# Fitting a helical minibinder to a bacterial YCII-related protein

How can a small helical protein grip a surface that mixes charged side chains, nonpolar patches and exposed backbone? Each polar group it buries gives up water and needs a partner in return. The target here is a bacterial YCII-related domain-containing protein, and the binder has 84 residues.

Target sequence: MRFMMMVIPKGYETATADAAPSAEAVARMMEYNKSLQKAGVLLGLDGLFPPSTGARISYTDDKATVTDGPFAEAKETIGGYWIIQVRSREEAIEWARRAPMSNNEIIEVRQIQGMGDFPADVQKAAEGFEELRKA

Starting binder: SELEEIRREVEEIQKKLEEIAKEMEGAPPEDYERFRRELLSYRRELHELNEIVEEMPETKAVDELIEFIRELIGFIWEQMEKLQ

A model of the two together, with the target as the first chain:
């Protein structure tokens, strides 16, 4: 099973592009990242700039509209993520519990869908997706 | 059985990884990109095999193979650190 662990930093929805963690926080995070690698469960990870650098594309009446960030009503925004391969939701939660987060930070844990999670007609329509995903 | 077939594949990958690690000792930097590509290819294969094994009924043999695959993935990460 694959899970995404998403970091939701306190106040990231209003952060500027130059927001940065302390060197100490980065060192602890790197130690945690190496533990995921050594355990053979890490598939990928990355950090994201805050919403102020981003955009939303919304679709209404078959029309796409671009809105630059920050987003006035957005709360609890993602600052980074891990993708892990583990046997169960409980195992994923245990990894998240070990993360070196500060008070008032959140990790949201969500299972990544596999092809077997869909009805047969959807699976047939999505033939080739696994090859695209691995590319 | 499917479990035994996957175990044999993992054991072959282990042998290949040991050969790569030995070849990397004293290798010139011009070979590093080739080693990196080979290591990443095996890592992807190991994750794919572990995805299959994780869906099997939980037995001691299944649990041991999952752990063996995870150890080899960790070993690949260690080898890749040497190519920096």

All structures and outcomes below come from computer prediction, not from experiment. Each variant is compared with the parent sequence, the best design up to that point. Target residues are marked as such, and all others are the binder's.

## Variant 1

What happens on changing Glu48 to Met and Glu54 to Val in helix 2, with Arg70 to Thr in helix 3? The calculation strongly disfavors the variant and finds no reliable placement for it. In the parent, Arg70 rests on target Gly40 and Val41 and pairs with target Glu91, while Glu54 hydrogen-bonds to the backbone of target Met1. Neither replacement can reproduce those polar links, a plausible cause.

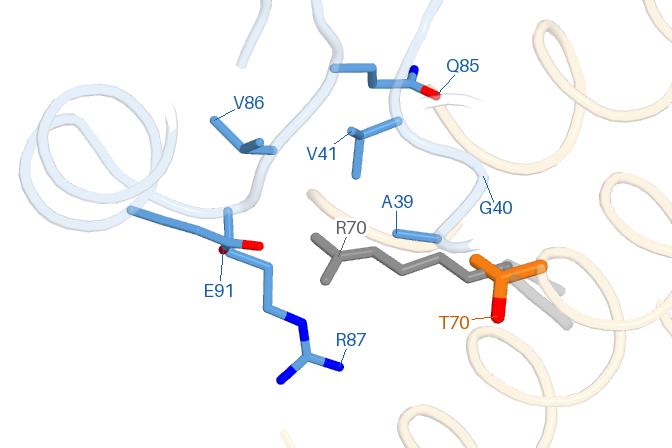
Arg70 to Thr near target Gly40, Val41 and Glu91, with the old side chain gray, the new one orange and target residues blue. Each close-up shows one of several predicted models, with close polar atoms joined by dashes; the discussion ignores those that don't recur across predictions.

## Variant 2

How do Arg44 to Ser, Glu51 to Asp and Glu54 to Gln, all in helix 2, fare? A weaker binder is expected. Asp51 gains a salt bridge to target Arg2 and a hydrogen bond to target Gln85, and Gln54 keeps the backbone bond. Only a marginal contact at 44 disappears, so the contacts leave the decline unexplained.

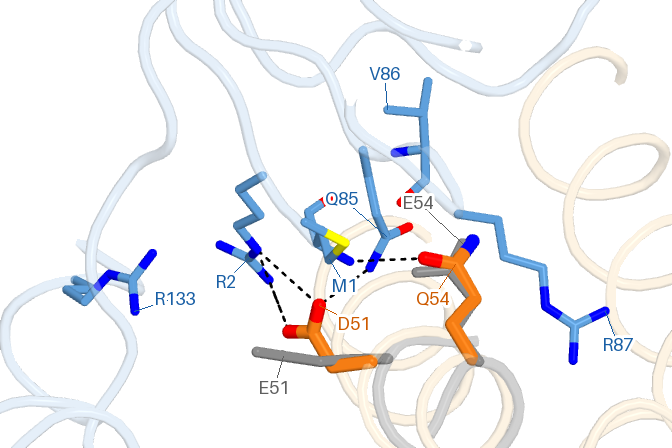
Glu54 to Gln and Glu51 to Asp near target Met1, Arg2 and Gln85.

## Variant 3

What follows from Glu38 to Met and Asn50 to Leu in helix 2? The calculation disfavors the pair. Leu50 lies against target Gln85, which asparagine only grazes, and position 38 stays off the interface. Added contact does not guarantee improvement.

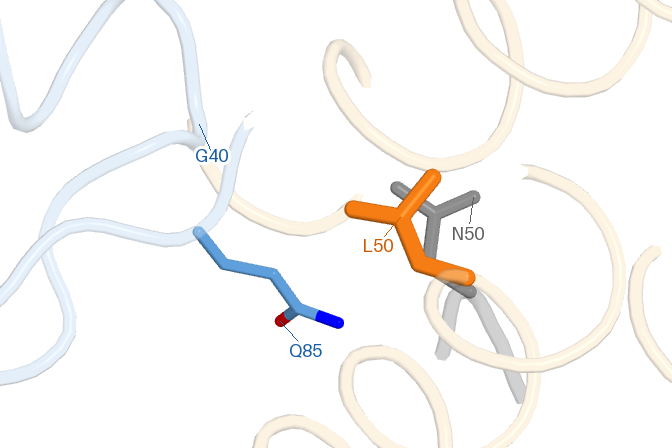
Asn50 to Leu near target Gly40 and Gln85.

## Variant 4

What about Glu48 to Tyr in helix 2, with Ile66 to Phe, Ile73 to Val and Glu81 to Lys in helix 3? This is expected to be a much weaker binder. Tyr48 meets target Lys134, and Phe66 touches target Val86 as well as Arg87. However, Glu58 stops packing against target Arg87, and Arg70 leaves target Gly40. The larger ring may displace its neighbors.

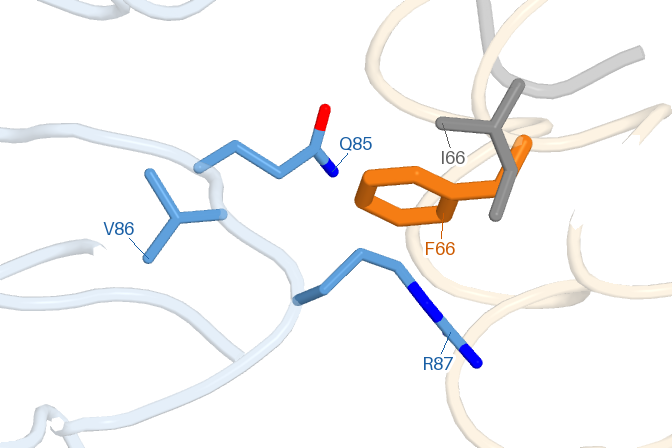
Ile66 to Phe near target Val86 and Arg87.

## Variant 5

How does the binder respond to Asp31 to Glu and Glu54 to Phe in helix 2, Glu58 to Asp in the following loop, and Glu71 to Gln in helix 3? The calculation favors this variant, which becomes the parent sequence. Phe54 trades a hydrogen bond for packing across target Gln85, Val86 and Arg87, while Glu51 takes over the bond to target Met1. Asp58 keeps its salt bridge to target Arg87, and positions 31 and 71 lie off the interface. The ring's broad nonpolar face is a likely, though not isolated, contributor.

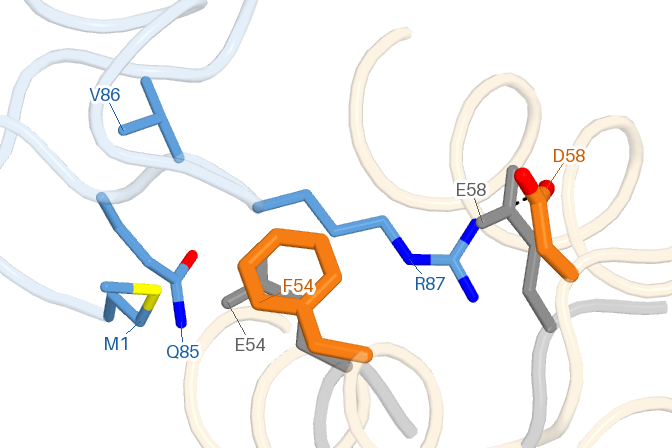
Glu54 to Phe and Glu58 to Asp near target Met1, Gln85, Val86 and Arg87.

## Variant 6

What do Phe54 to Gln and Glu81 to Lys do? Binding is expected to weaken. Gln54 bonds to the backbone of target Met1 but gives up the ring's packing, and position 81 loses only a faint touch on target Gln37. This suggests that coverage at 54 is worth more than the hydrogen bond.

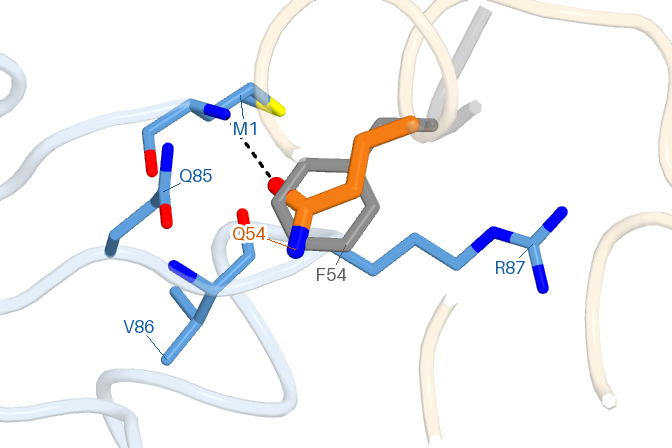
Phe54 to Gln near target Met1, Gln85, Val86 and Arg87.

## Variant 7

What results from Glu48 to Gln, Glu51 to Gln, Asp58 to Glu and, in helix 3, Asp63 to Arg? The variant is heavily disfavored by the calculation, with no dependable binding arrangement. The parent's Glu48 pairs with target Lys134, and Asp63 with target Arg87. Removing three acids, and setting one arginine beside another, probably spoils the charge match.

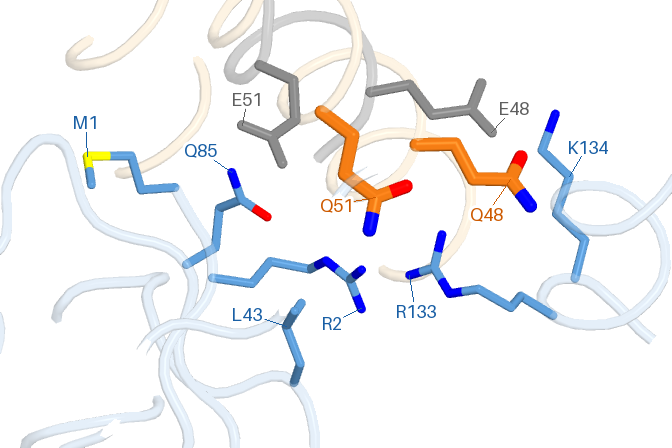
Glu51 to Gln and Glu48 to Gln near target Met1, Gln85 and Lys134.

## Variant 8

How do Phe54 to Met, Ile66 to Trp, Arg70 to Phe and Ile73 to Asn compare with the parent? A far weaker binder is expected, and its position on the target is uncertain. All four original residues pack against the target. Phe70 cannot form the salt bridge and Trp66 may crowd target Arg87, but their effects cannot be separated.

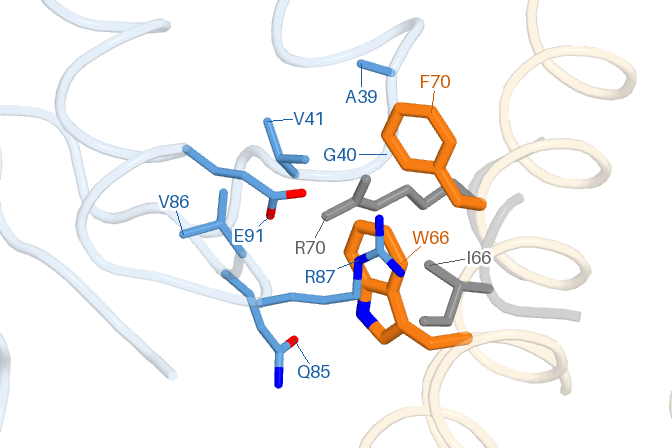
Arg70 to Phe and Ile66 to Trp near target Gly40, Arg87 and Glu91.

## Variant 9

And Arg70 to Glu with Ile73 to Asn? The calculation sharply disfavors them and settles on no convincing complex. In the parent's arrangement, Glu70 would face the like charge of target Glu91, and polar Asn73 would replace the hydrocarbon covering target Gly40. Either could be costly.

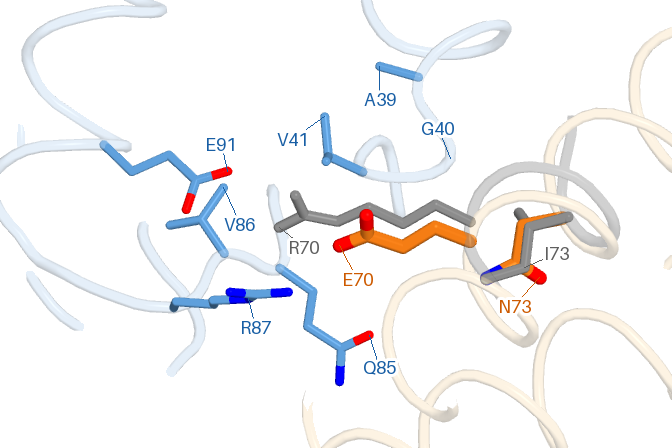
Arg70 to Glu and Ile73 to Asn near target Gly40, Val41 and Glu91.

## Variant 10

What comes of Arg44 to Gln, Glu48 to Tyr and Asp58 to Gln? This variant is expected to bind much more weakly. Neither 44 nor 48 holds on to target Lys134, and neutral Gln58 touches target Arg87 without pairing charges. The loss of two salt bridges offers a reasonable explanation.

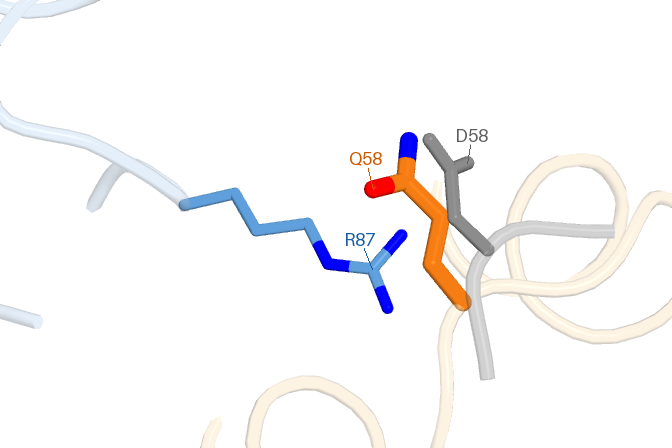
Asp58 to Gln beside target Arg87.

## Variant 11

What is the effect of Arg44 to Tyr in helix 2 and Gly74 to Ala in helix 3? A stronger binder is expected, and both substitutions enter the parent sequence. Formerly slight contacts become packing: Tyr44 against target Lys134, and Ala74 against target Lys38. Trp77 also reaches target Leu42, although Glu48 loses its salt bridge. Lysine's hydrocarbon stem suits nonpolar partners, and alanine generally steadies a helix better than glycine, so either substitution could help.

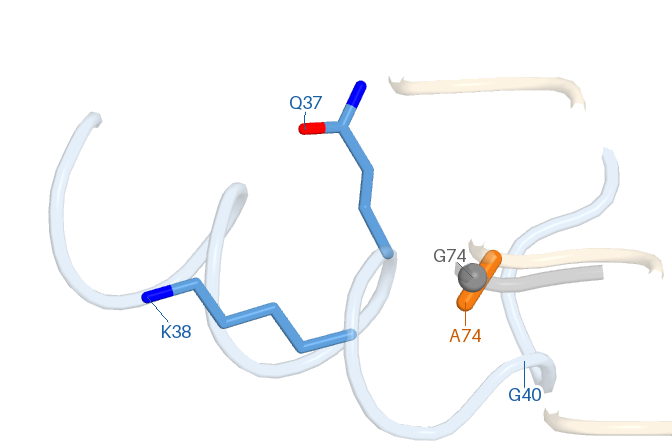
Gly74 to Ala near target Gln37, Lys38 and Gly40.

## Variant 12

How do Tyr44 to Phe, Ile66 to Val, Arg70 to Lys and Glu81 to Asp turn out? The calculation disfavors them by a wide margin. Phe44 keeps its contact, but the shorter Val66 scarcely reaches target Arg87, whose backbone bonds with Phe54 and Met56 also vanish. Lys70 pairs with target Glu91 yet no longer covers target Gly40 and Val41. Shape appears to matter alongside charge.

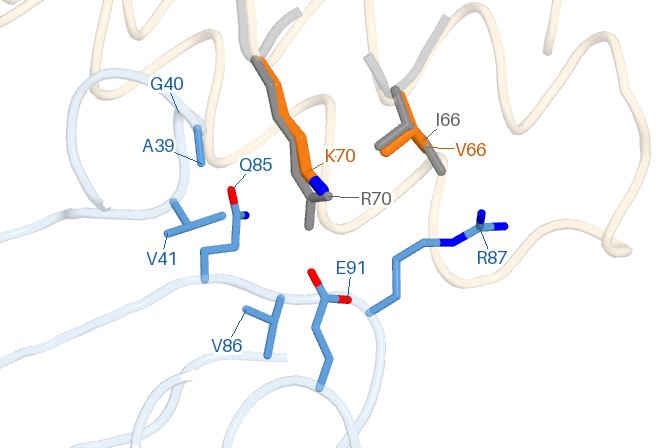
Arg70 to Lys and Ile66 to Val near target Gly40, Val41, Arg87 and Glu91.

## Variant 13

What happens with Tyr44 to Asp, Glu51 to Leu, Phe54 to Met and, in helix 3, Trp77 to Asn? Expected binding falls steeply. Leu51 packs against target Arg2 and Gln85 but cannot make glutamate's hydrogen bonds. Asp44 loses target Lys134, Met54 loses target Arg87, and Asn77 loses target Leu42. Removing three rings probably leaves too little surface covered.

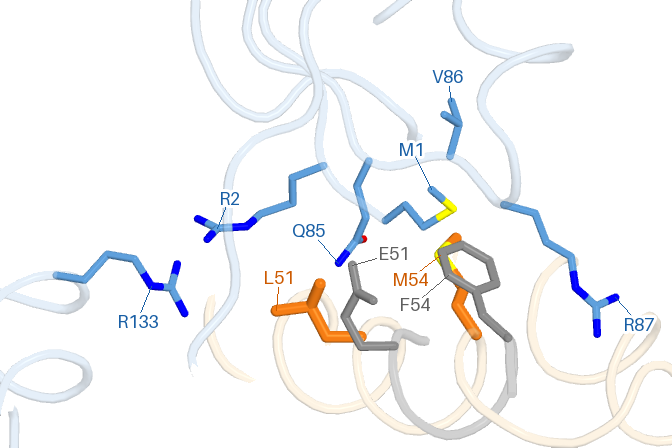
Phe54 to Met and Glu51 to Leu near target Arg2, Gln85, Val86 and Arg87.

## Variant 14

What about Tyr44 to Asn, Glu51 to Lys and Phe54 to Leu? The combination is strongly disfavored by the calculation. Leu54 retains the ring's packing partners, but Asn44 leaves the interface. Lys51 pairs with target Glu130 while sitting close to target Arg2 and Arg133, and the hydrogen bonds from Glu51 and His47 to the side of target Gln85 are lost. Repulsion may outweigh the new pairing.

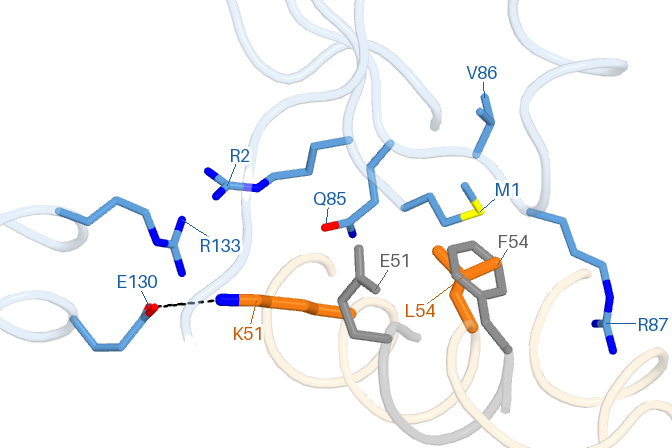
Phe54 to Leu and Glu51 to Lys near target Arg2, Gln85, Glu130 and Arg133.

## Variant 15

How does His47 to Gln in helix 2 fare alongside Ala74 to Leu and Glu81 to Arg? The result is expected to be a weaker binder. Leu74 and Arg81 both engage target Gln37, but Gln47 lacks one of histidine's hydrogen bonds to target Gln85, and Ile73 slips off target Gly40. The new bulk may unseat helix 3.

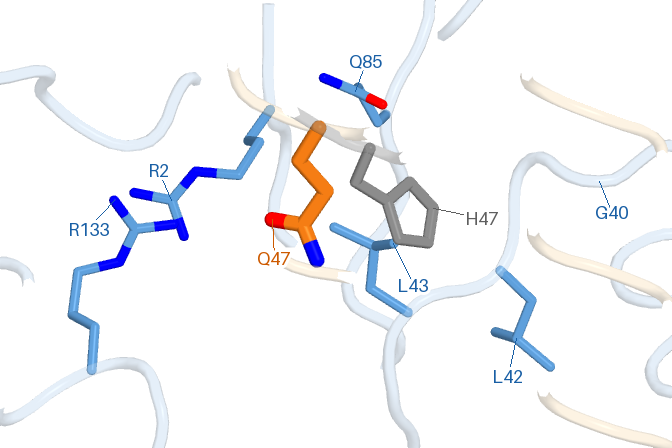
His47 to Gln near target Leu43 and Gln85.

## Variant 16

What follows from Pro28 to Glu in a loop, Leu40 to Glu in helix 2, and Asp58 to Glu? The calculation favors the variant, making it the parent sequence. The longer Glu58 adds packing to its salt bridge with target Arg87, and Arg43 bonds to the backbone of target Leu43, while Phe54 and Trp77 each lose a backbone bond. Positions 28 and 40 have no lasting target contact, so any contribution from them is presumably indirect.

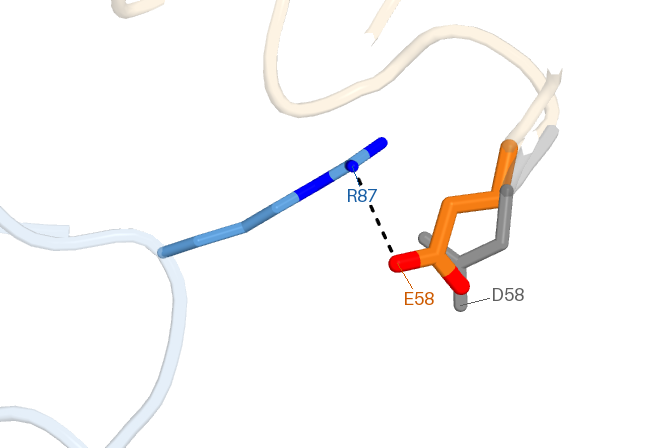
Asp58 to Glu beside target Arg87.

## Variant 17

What do Tyr44 to Asn, Glu58 to Asn, Ala74 to Pro and Glu81 to Asp yield? A much weaker binder is expected, with no trustworthy placement. The substitutions remove the ring beside target Lys134 and an acid beside target Arg87. Proline, lacking a backbone NH, may also distort helix 3 where it meets target Lys38.

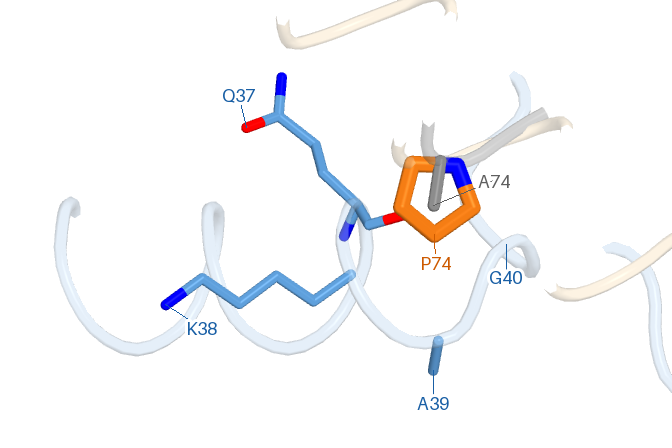
Ala74 to Pro near target Gln37, Lys38 and Gly40, with the variant overlaid on its parent's pose.

## Variant 18

How do Ile73 to Thr and Glu81 to Tyr compare? They are disfavored by the calculation. Thr73 still touches target Gly40, Tyr81 finds no lasting partner, and Trp77 exchanges packing on target Leu42 for a bond to its backbone. Smaller, more polar threonine may cover the glycine less well.

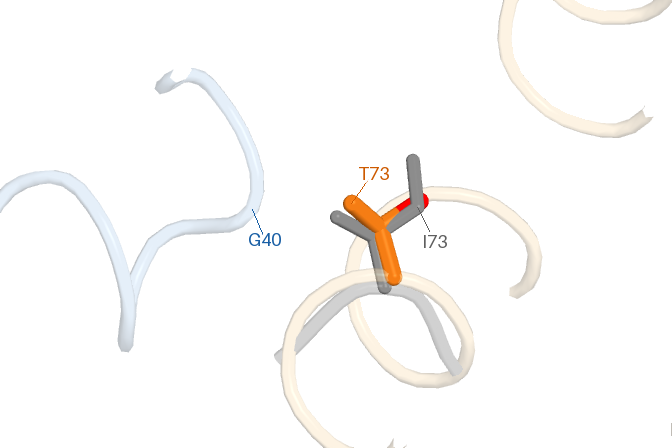
Ile73 to Thr beside target Gly40.

## The resulting design

Variant 16 is the best overall, carrying forward the gains of variants 5 and 11. It is expected to be a far stronger binder than the start, and its interface is predicted with confidence.

Final binder: SELEEIRREVEEIQKKLEEIAKEMEGAEPEEYERFRRELESYRYELHELNEIVFEMPETKAVDELIEFIRQLIAFIWEQMEKLQ

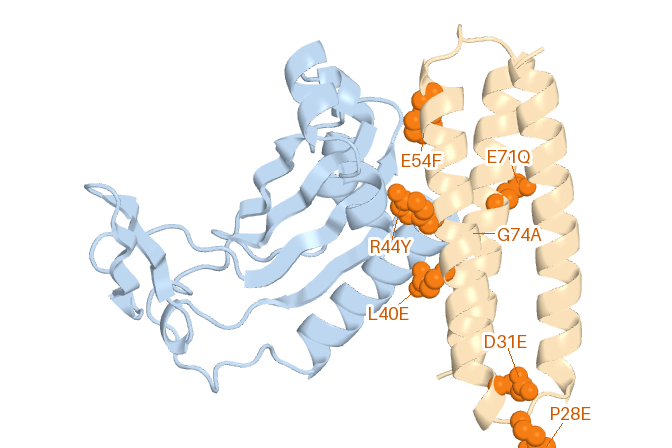
The final complex, with the target pale blue, the binder pale orange and side chains that differ from the start as orange spheres.

## What this target asks of a binder

The predictions favor surrounding target Arg87 with acids at 58 and 63 and nonpolar packing from Phe54 and Ile66. Target Gln85 suits the hydrogen-bonding His47 and Glu51, the latter also engaging the backbone of target Met1. Arg70 supplies both charge for target Glu91 and cover for target Gly40 and Val41, with Ile73 alongside. Tyr44 and a small Ala74 lie against target lysines, and Trp77 covers target Gln37 and Leu42.

The predictions disfavor variants that replace Arg70, resize Ile66, make 73 polar, remove the acids at 51, 58 or 63, or put proline at 74. Because the substitutions come in groups, these preferences are inferences from the overall pattern.